The target is an ABM domain-containing protein from Hyphomonadaceae.

Target sequence: MHHQRLFQRRGGTRNVLVTFDVKPEYTDALIEAFLDVTPDSRGAPGNIRFDLYQAIEAPNTLVLFERWENVAAHEAHLAQDYNAPVSAVMADALEEPLSPATRILAVDASE

Starting binder: MTKKERFKIVYYLVKLAIGKDRQRISDLSDKVFDKVEPIAEEEVKKYPDGEIPLEEYVEIVKKVLKEELQ

Co-folded model of the target and the binder:
Amino acid sequence: MHHQRLFQRRGGTRNVLVTFDVKPEYTDALIEAFLDVTPDSRGAPGNIRFDLYQAIEAPNTLVLFERWENVAAHEAHLAQDYNAPVSAVMADALEEPLSPATRILAVDASE
Amino acid sequence: MTKKERFKIVYYLVKLAIGKDRQRISDLSDKVFDKVEPIAEEEVKKYPDGEIPLEEYVEIVKKVLKEELQ
Repeated sequence: MHHQRLFQRRGGTRNVLVTFDVKPEYTDALIEAFLDVTPDSRGAPGNIRFDLYQAIEAPNTLVLFERWENVAAHEAHLAQDYNAPVSAVMADALEEPLSPATRILAVDASE
Repeated sequence: MTKKERFKIVYYLVKLAIGKDRQRISDLSDKVFDKVEPIAEEEVKKYPDGEIPLEEYVEIVKKVLKEELQ
């Protein structure tokens, strides 16, 4: 099997894309909970980006895009209690168990 | 968890249970929160760090909410 090589990889930022396939009855509450936590997340040390998207053609599909200066910053954010309300909604919100977040390389990101 | 974070958990679980009426959600959330907090305060004594696990807090909220909706 062929292995794809990462484009000119350098160490640095932690970047993740998380896709949520949300049960229809949970979508509105989950969006609200994410909006509520966004100021804390964006204010957390090392946050570069924390953005929630809703798919226009599939309104119960949400995507969270995160950029952090390093792995430690991302992990510190994940441990914060301000995430508890989102976690409480999330516990039963998904059609299927959450897939692992996709780690992505910032090839040419504006920030 | 802070008191604000605990109240938000109650608010969202009430919202999920009863839907769209913001005043009904707010009123029921106040009532549910007032009943949940003494129970959680007693349960926190089991934990050396003085913090109740999120999953246990959520289960307390769900139990109280179920009783309130009967």

Every structure and outcome here is a computed prediction, not a laboratory measurement.

The first design changed L to N at position 16, where the binder's leucine lay against target Y26 and A29. With this edit, the binder was predicted to bind far less tightly than its parent, the best design so far. No reliable pose emerged, suggesting that this greasy patch tolerated a small polar amide poorly.

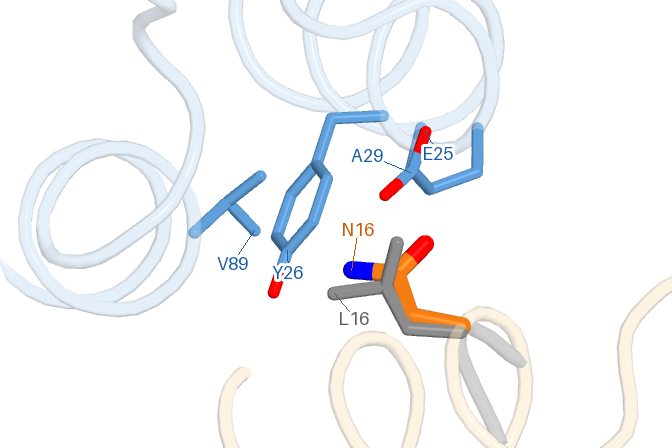
L to N at position 16, overlaid on the parent's pose, with the old side chain gray, the new one orange and target Y26, A29 and V89 blue. The close-ups each come from a single predicted structure, whose polar contacts are dashed; a bond that most other predictions lack is treated as absent in the text.

Next came Y to R at position 12. The tyrosine touched target E32, A33, P85 and V89 and hydrogen-bonded to D36. With arginine in place, predicted binding was far weaker, and the binder could not be placed confidently. Despite the nearby acids, a flexible cation was probably a poor substitute for a ring.

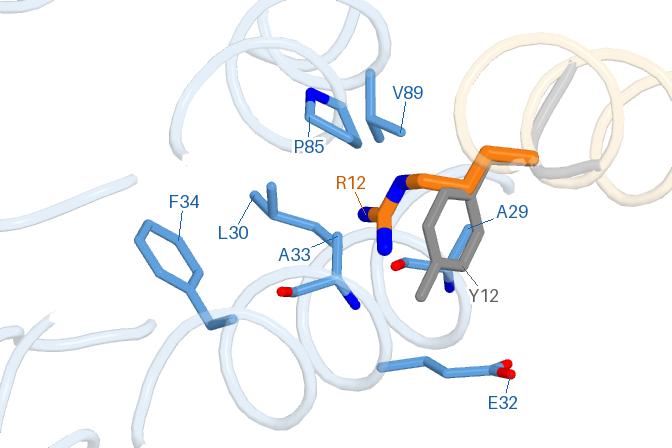
Y to R at position 12, overlaid on the parent's pose, with target E32, A33, P85 and V89.

The same tyrosine was edited again, Y to H at position 12, which hurt modelled binding. Histidine kept A33 and the hydrogen bond to D36 but lost E32, P85 and V89, so the larger ring's coverage seemed to matter more than that bond.

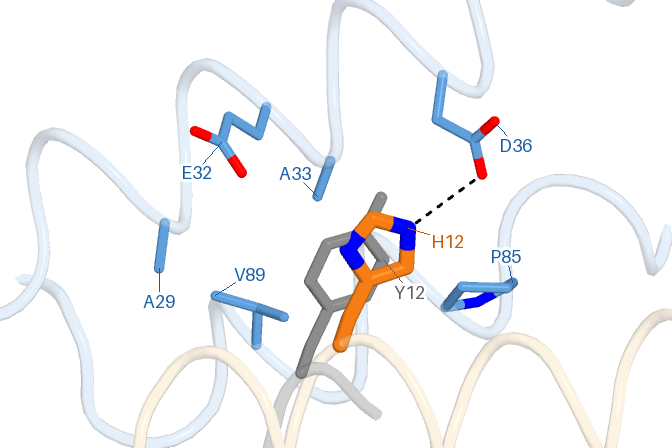
Y to H at position 12, with target A33, D36, P85 and V89.

L to M at position 16 replaced the leucine resting on target Y26 and A29. This binder outperformed the parent in the prediction and succeeded it. Methionine gave up A29, kept Y26 and reached V89, D92 and A93. Its longer, flexible, nonpolar chain apparently filled the site better.

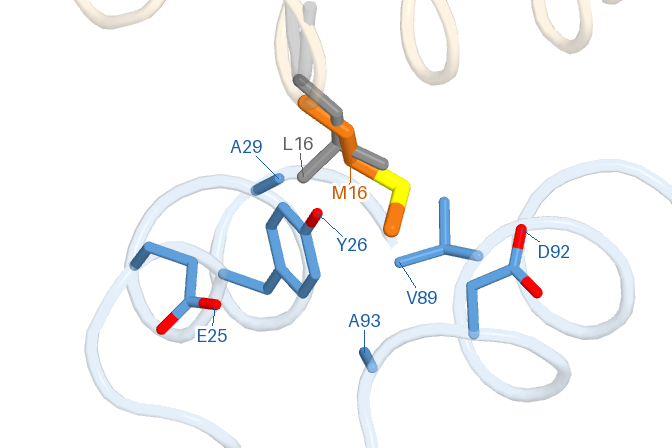
L to M at position 16, with target Y26, A29, V89, D92 and A93.

One design combined K to L at position 8, L to I at position 13 and K to D at position 20. Binder K8 had touched target P85 and formed a salt bridge with D36, L13 had grazed A88, and K20 had paired with D28. Expected affinity fell. L8 retained only P85, I13 made no lasting contact, and D20 faced the like charge of D28. The lost salt bridges were a plausible cause, though no edit was tested alone.

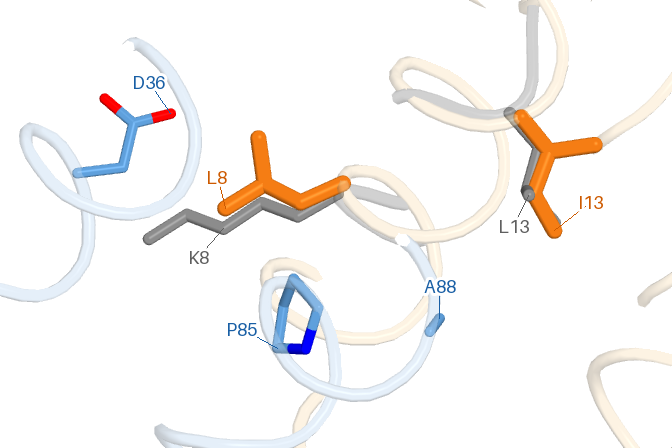
K to L at position 8 and L to I at position 13, with target D36, P85 and A88.

K to Q at position 62 altered a lysine paired with target D92. The binder appeared in the model to bind less tightly. Neutral glutamine only brushed D92, which suggested that the charge was useful.

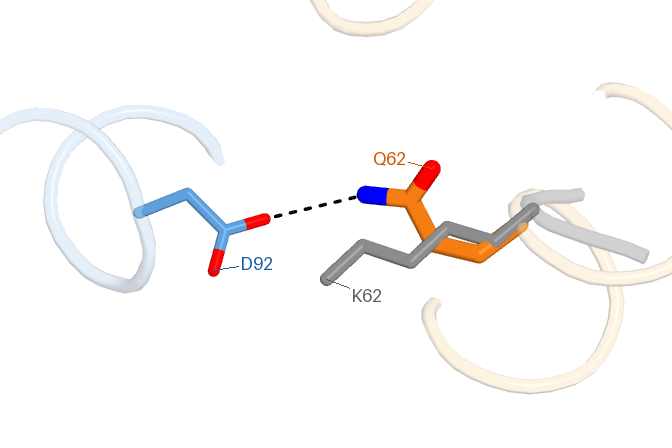
K to Q at position 62, with target D92.

K to R at position 8, M to F at position 16 and K to D at position 20 came together, replacing the binder's salt-bridge partners for target D36 and D28 and its methionine beside Y26 and V89. Predicted binding was far weaker than the parent's. With no dependable pose, the loss could not be assigned to any one edit.

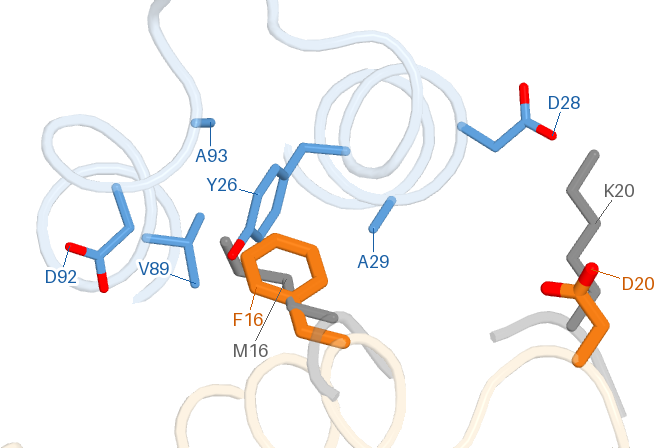
M to F at position 16 and K to D at position 20, with target Y26, D28, V89 and D92.

E to K at position 5 reversed the charge of a glutamate that sat against target D81 and Y82 and hydrogen-bonded to the Y82 backbone. The edit hurt computed binding badly. Lysine touched Y82 and P85, losing the hydrogen bond and forming no salt bridge with D81. These contacts did not explain so large a drop.

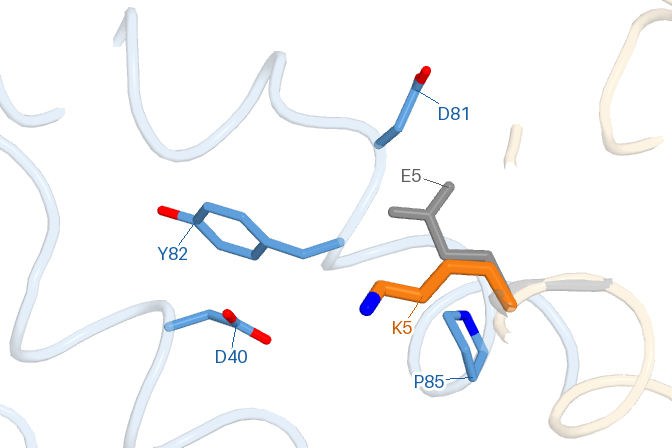
E to K at position 5, with target D81, Y82 and P85.

The design bearing M to Q at position 16, where methionine met target Y26, V89, D92 and A93, was predicted to fall far short of the parent. The binder shifted pose, and glutamine held no stable contact. Since the side chains are similar in length, polarity was the likely problem.

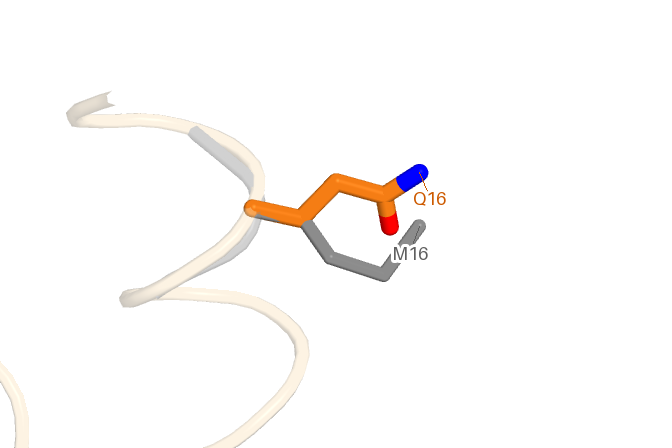
M to Q at position 16, with the parent overlaid on the new pose and no target residue near enough to draw.

E to T at position 5 again replaced the glutamate beside target D81 and Y82. Expected affinity increased, and this design became the parent. Threonine touched only P85. Elsewhere, binder R22 gained a salt bridge with target E32, while binder M1 and I9 lost some contact. Relief of repulsion from D81 may have helped, but lysine had also removed the negative charge, so small size or neutrality probably mattered too.

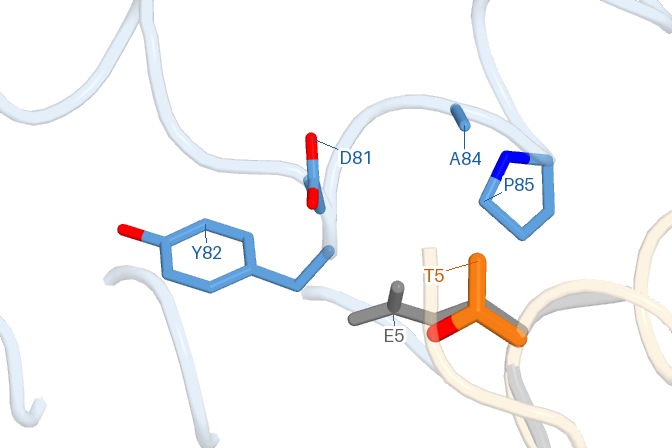
E to T at position 5, with target D81, Y82 and P85.

K to E at position 15 changed a lysine that lay on target A29 and paired with E32. The binder was predicted to hold the target less tightly. Glutamate kept A29 but probably repelled E32, and binder Y12 lost its hydrogen bond to target D36.

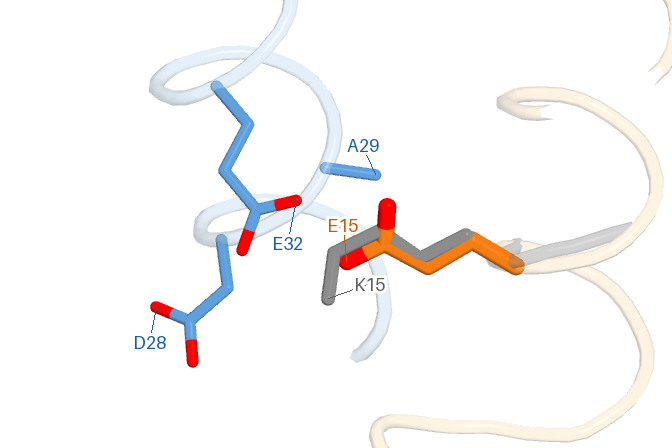
K to E at position 15, with target D28, A29 and E32.

Another design joined F to K at position 7, M to K at position 16 and R to E at position 22. Binder F7 had no regular contact, M16 occupied the target's Y26 and V89 patch, and R22 paired with E32. Modelled binding was weaker than the parent's. K7 stayed clear of the target, K16 reached only Y26 and A29, and E22 sat near the like-charged E32. Binder Y12 also lost V89 and its bond to D36. Poorer packing and repulsion could both have contributed.

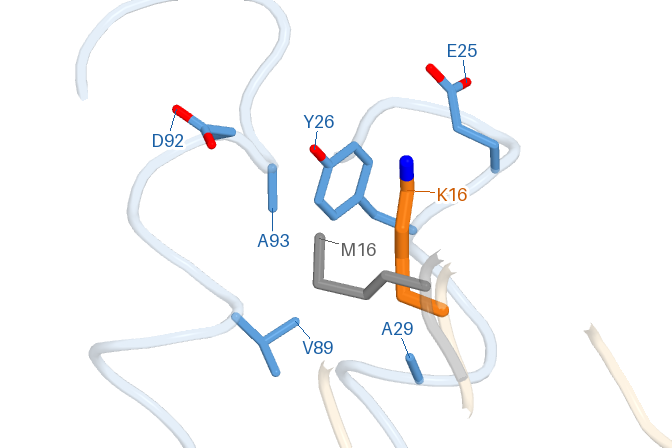
M to K at position 16, with target Y26, A29, V89, D92 and A93.

K to H at position 15, replacing the lysine on target A29 and E32, helped predicted binding and was carried forward. Histidine gave up the salt bridge but lay against D28, A29 and E32. A ring covering this acidic stretch without adding negative charge seemed to outweigh the ion pair.

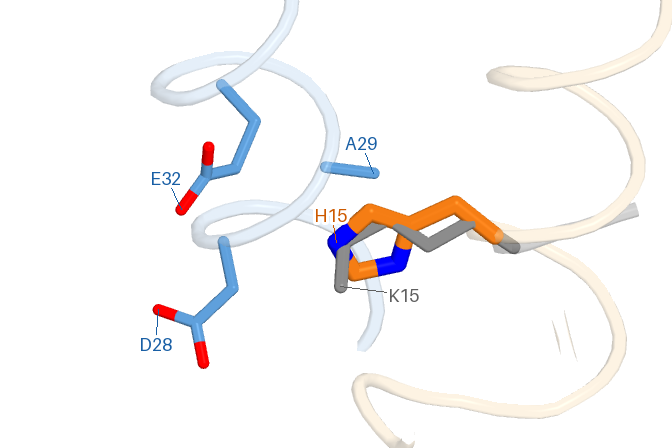
K to H at position 15, with target D28, A29 and E32.

Y to F at position 12 was combined with R to K at position 24 and L to A at position 54. Binder Y12 had touched target E32, A33, D36 and V89 and hydrogen-bonded to D36, R24 had no persistent contact, and L54 rested on A84. This design beat the parent in the prediction, and all three edits were kept. F12 preserved the packing without the hydrogen bond, K24 stayed off the interface, A54 only skimmed A84, and binder L13 settled onto target A88. The hydroxyl looked dispensable, but no single edit could be credited.

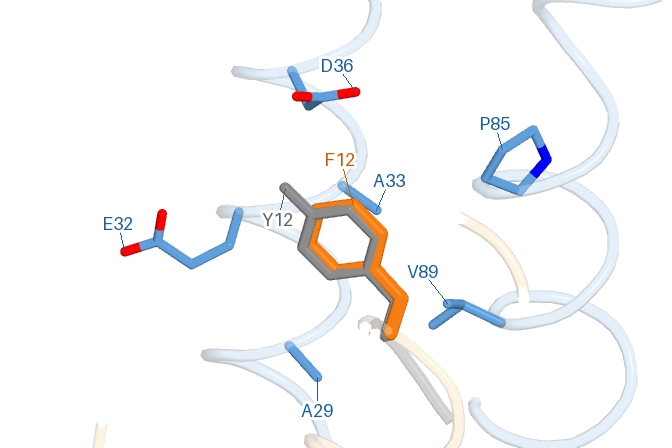
Y to F at position 12, with target E32, A33, D36 and V89.

K to A at position 8, V to I at position 36 and K to M at position 62 replaced the binder's lysines paired with target D36 and D92, plus a valine away from the interface. Expected affinity dropped sharply, and no trustworthy pose was found. Losing both salt bridges was a likely cause, although the isoleucine's effect was unknown.

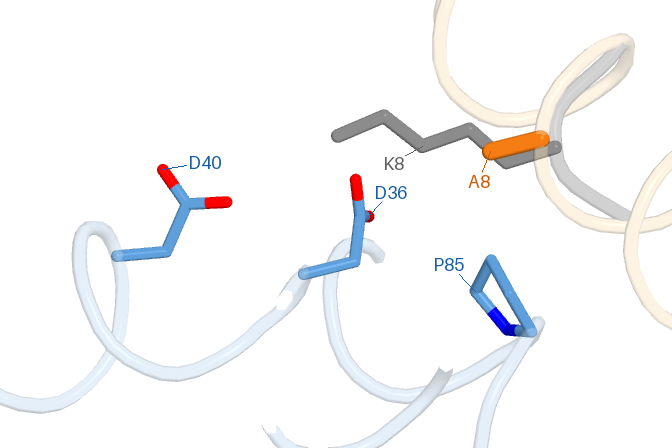
K to A at position 8, overlaid on the parent's pose, with target D36, D40 and P85.

With I to V at position 9, shortening a side chain on target A84 and P85, the binder was predicted to bind about as tightly as the parent, which was retained. Valine kept both neighbours, so the extra carbon probably added little.

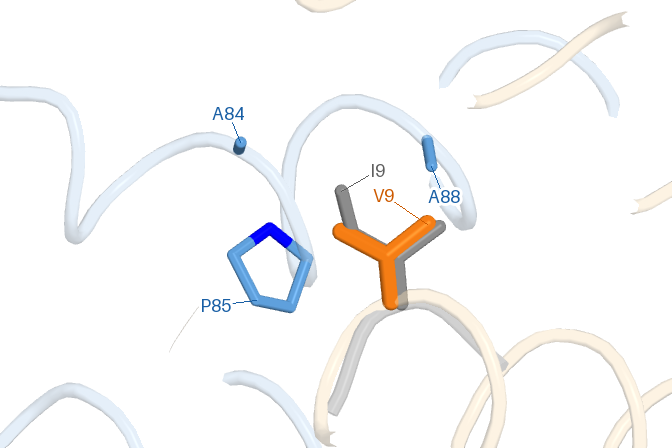
I to V at position 9, with target A84, P85 and A88.

With M to N at position 16 replacing the methionine against target Y26, V89, D92 and A93, computed binding was far weaker. Asparagine reached only Y26 and was presumably too short and polar for the site.

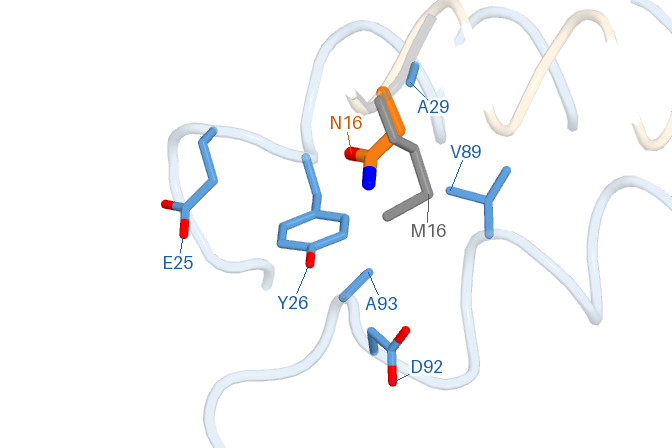
M to N at position 16, with target Y26, V89, D92 and A93.

The best design overall carried T5, F12, H15, M16, K24 and A54. It was predicted to bind far better than the starting binder, with a confidently modelled interface.

Final binder: MTKKTRFKIVYFLVHMAIGKDRQKISDLSDKVFDKVEPIAEEEVKKYPDGEIPAEEYVEIVKKVLKEELQ

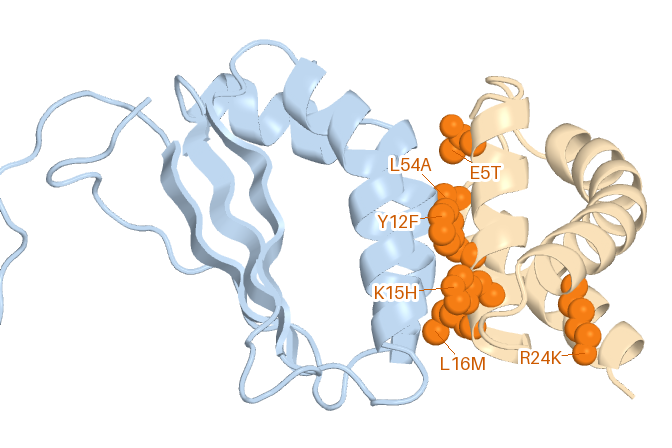
The final complex, with the target pale blue, the binder pale orange and side chains that differ from the start as orange spheres.

For this target, the predictions favor a binder whose first helix lays nonpolar side chains on a patch ringed by acids. Binder position 16 did best with methionine reaching target Y26, V89 and A93, and very poorly with polar amides. Position 12 favored tyrosine or phenylalanine over A33 and V89, rather than histidine or arginine. Position 9 accepted isoleucine or valine against A84 and P85. Threonine suited position 5, where lysine did badly, and histidine suited position 15.

Around that core, the predictions favor keeping binder K62 opposite target D92. They also support pairing binder K8, K20 and R22 with target D36, D28 and E32, respectively, though these were only edited in combinations. Acidic side chains facing the target's acids, at binder positions 5, 15, 20 and 22, appear best avoided.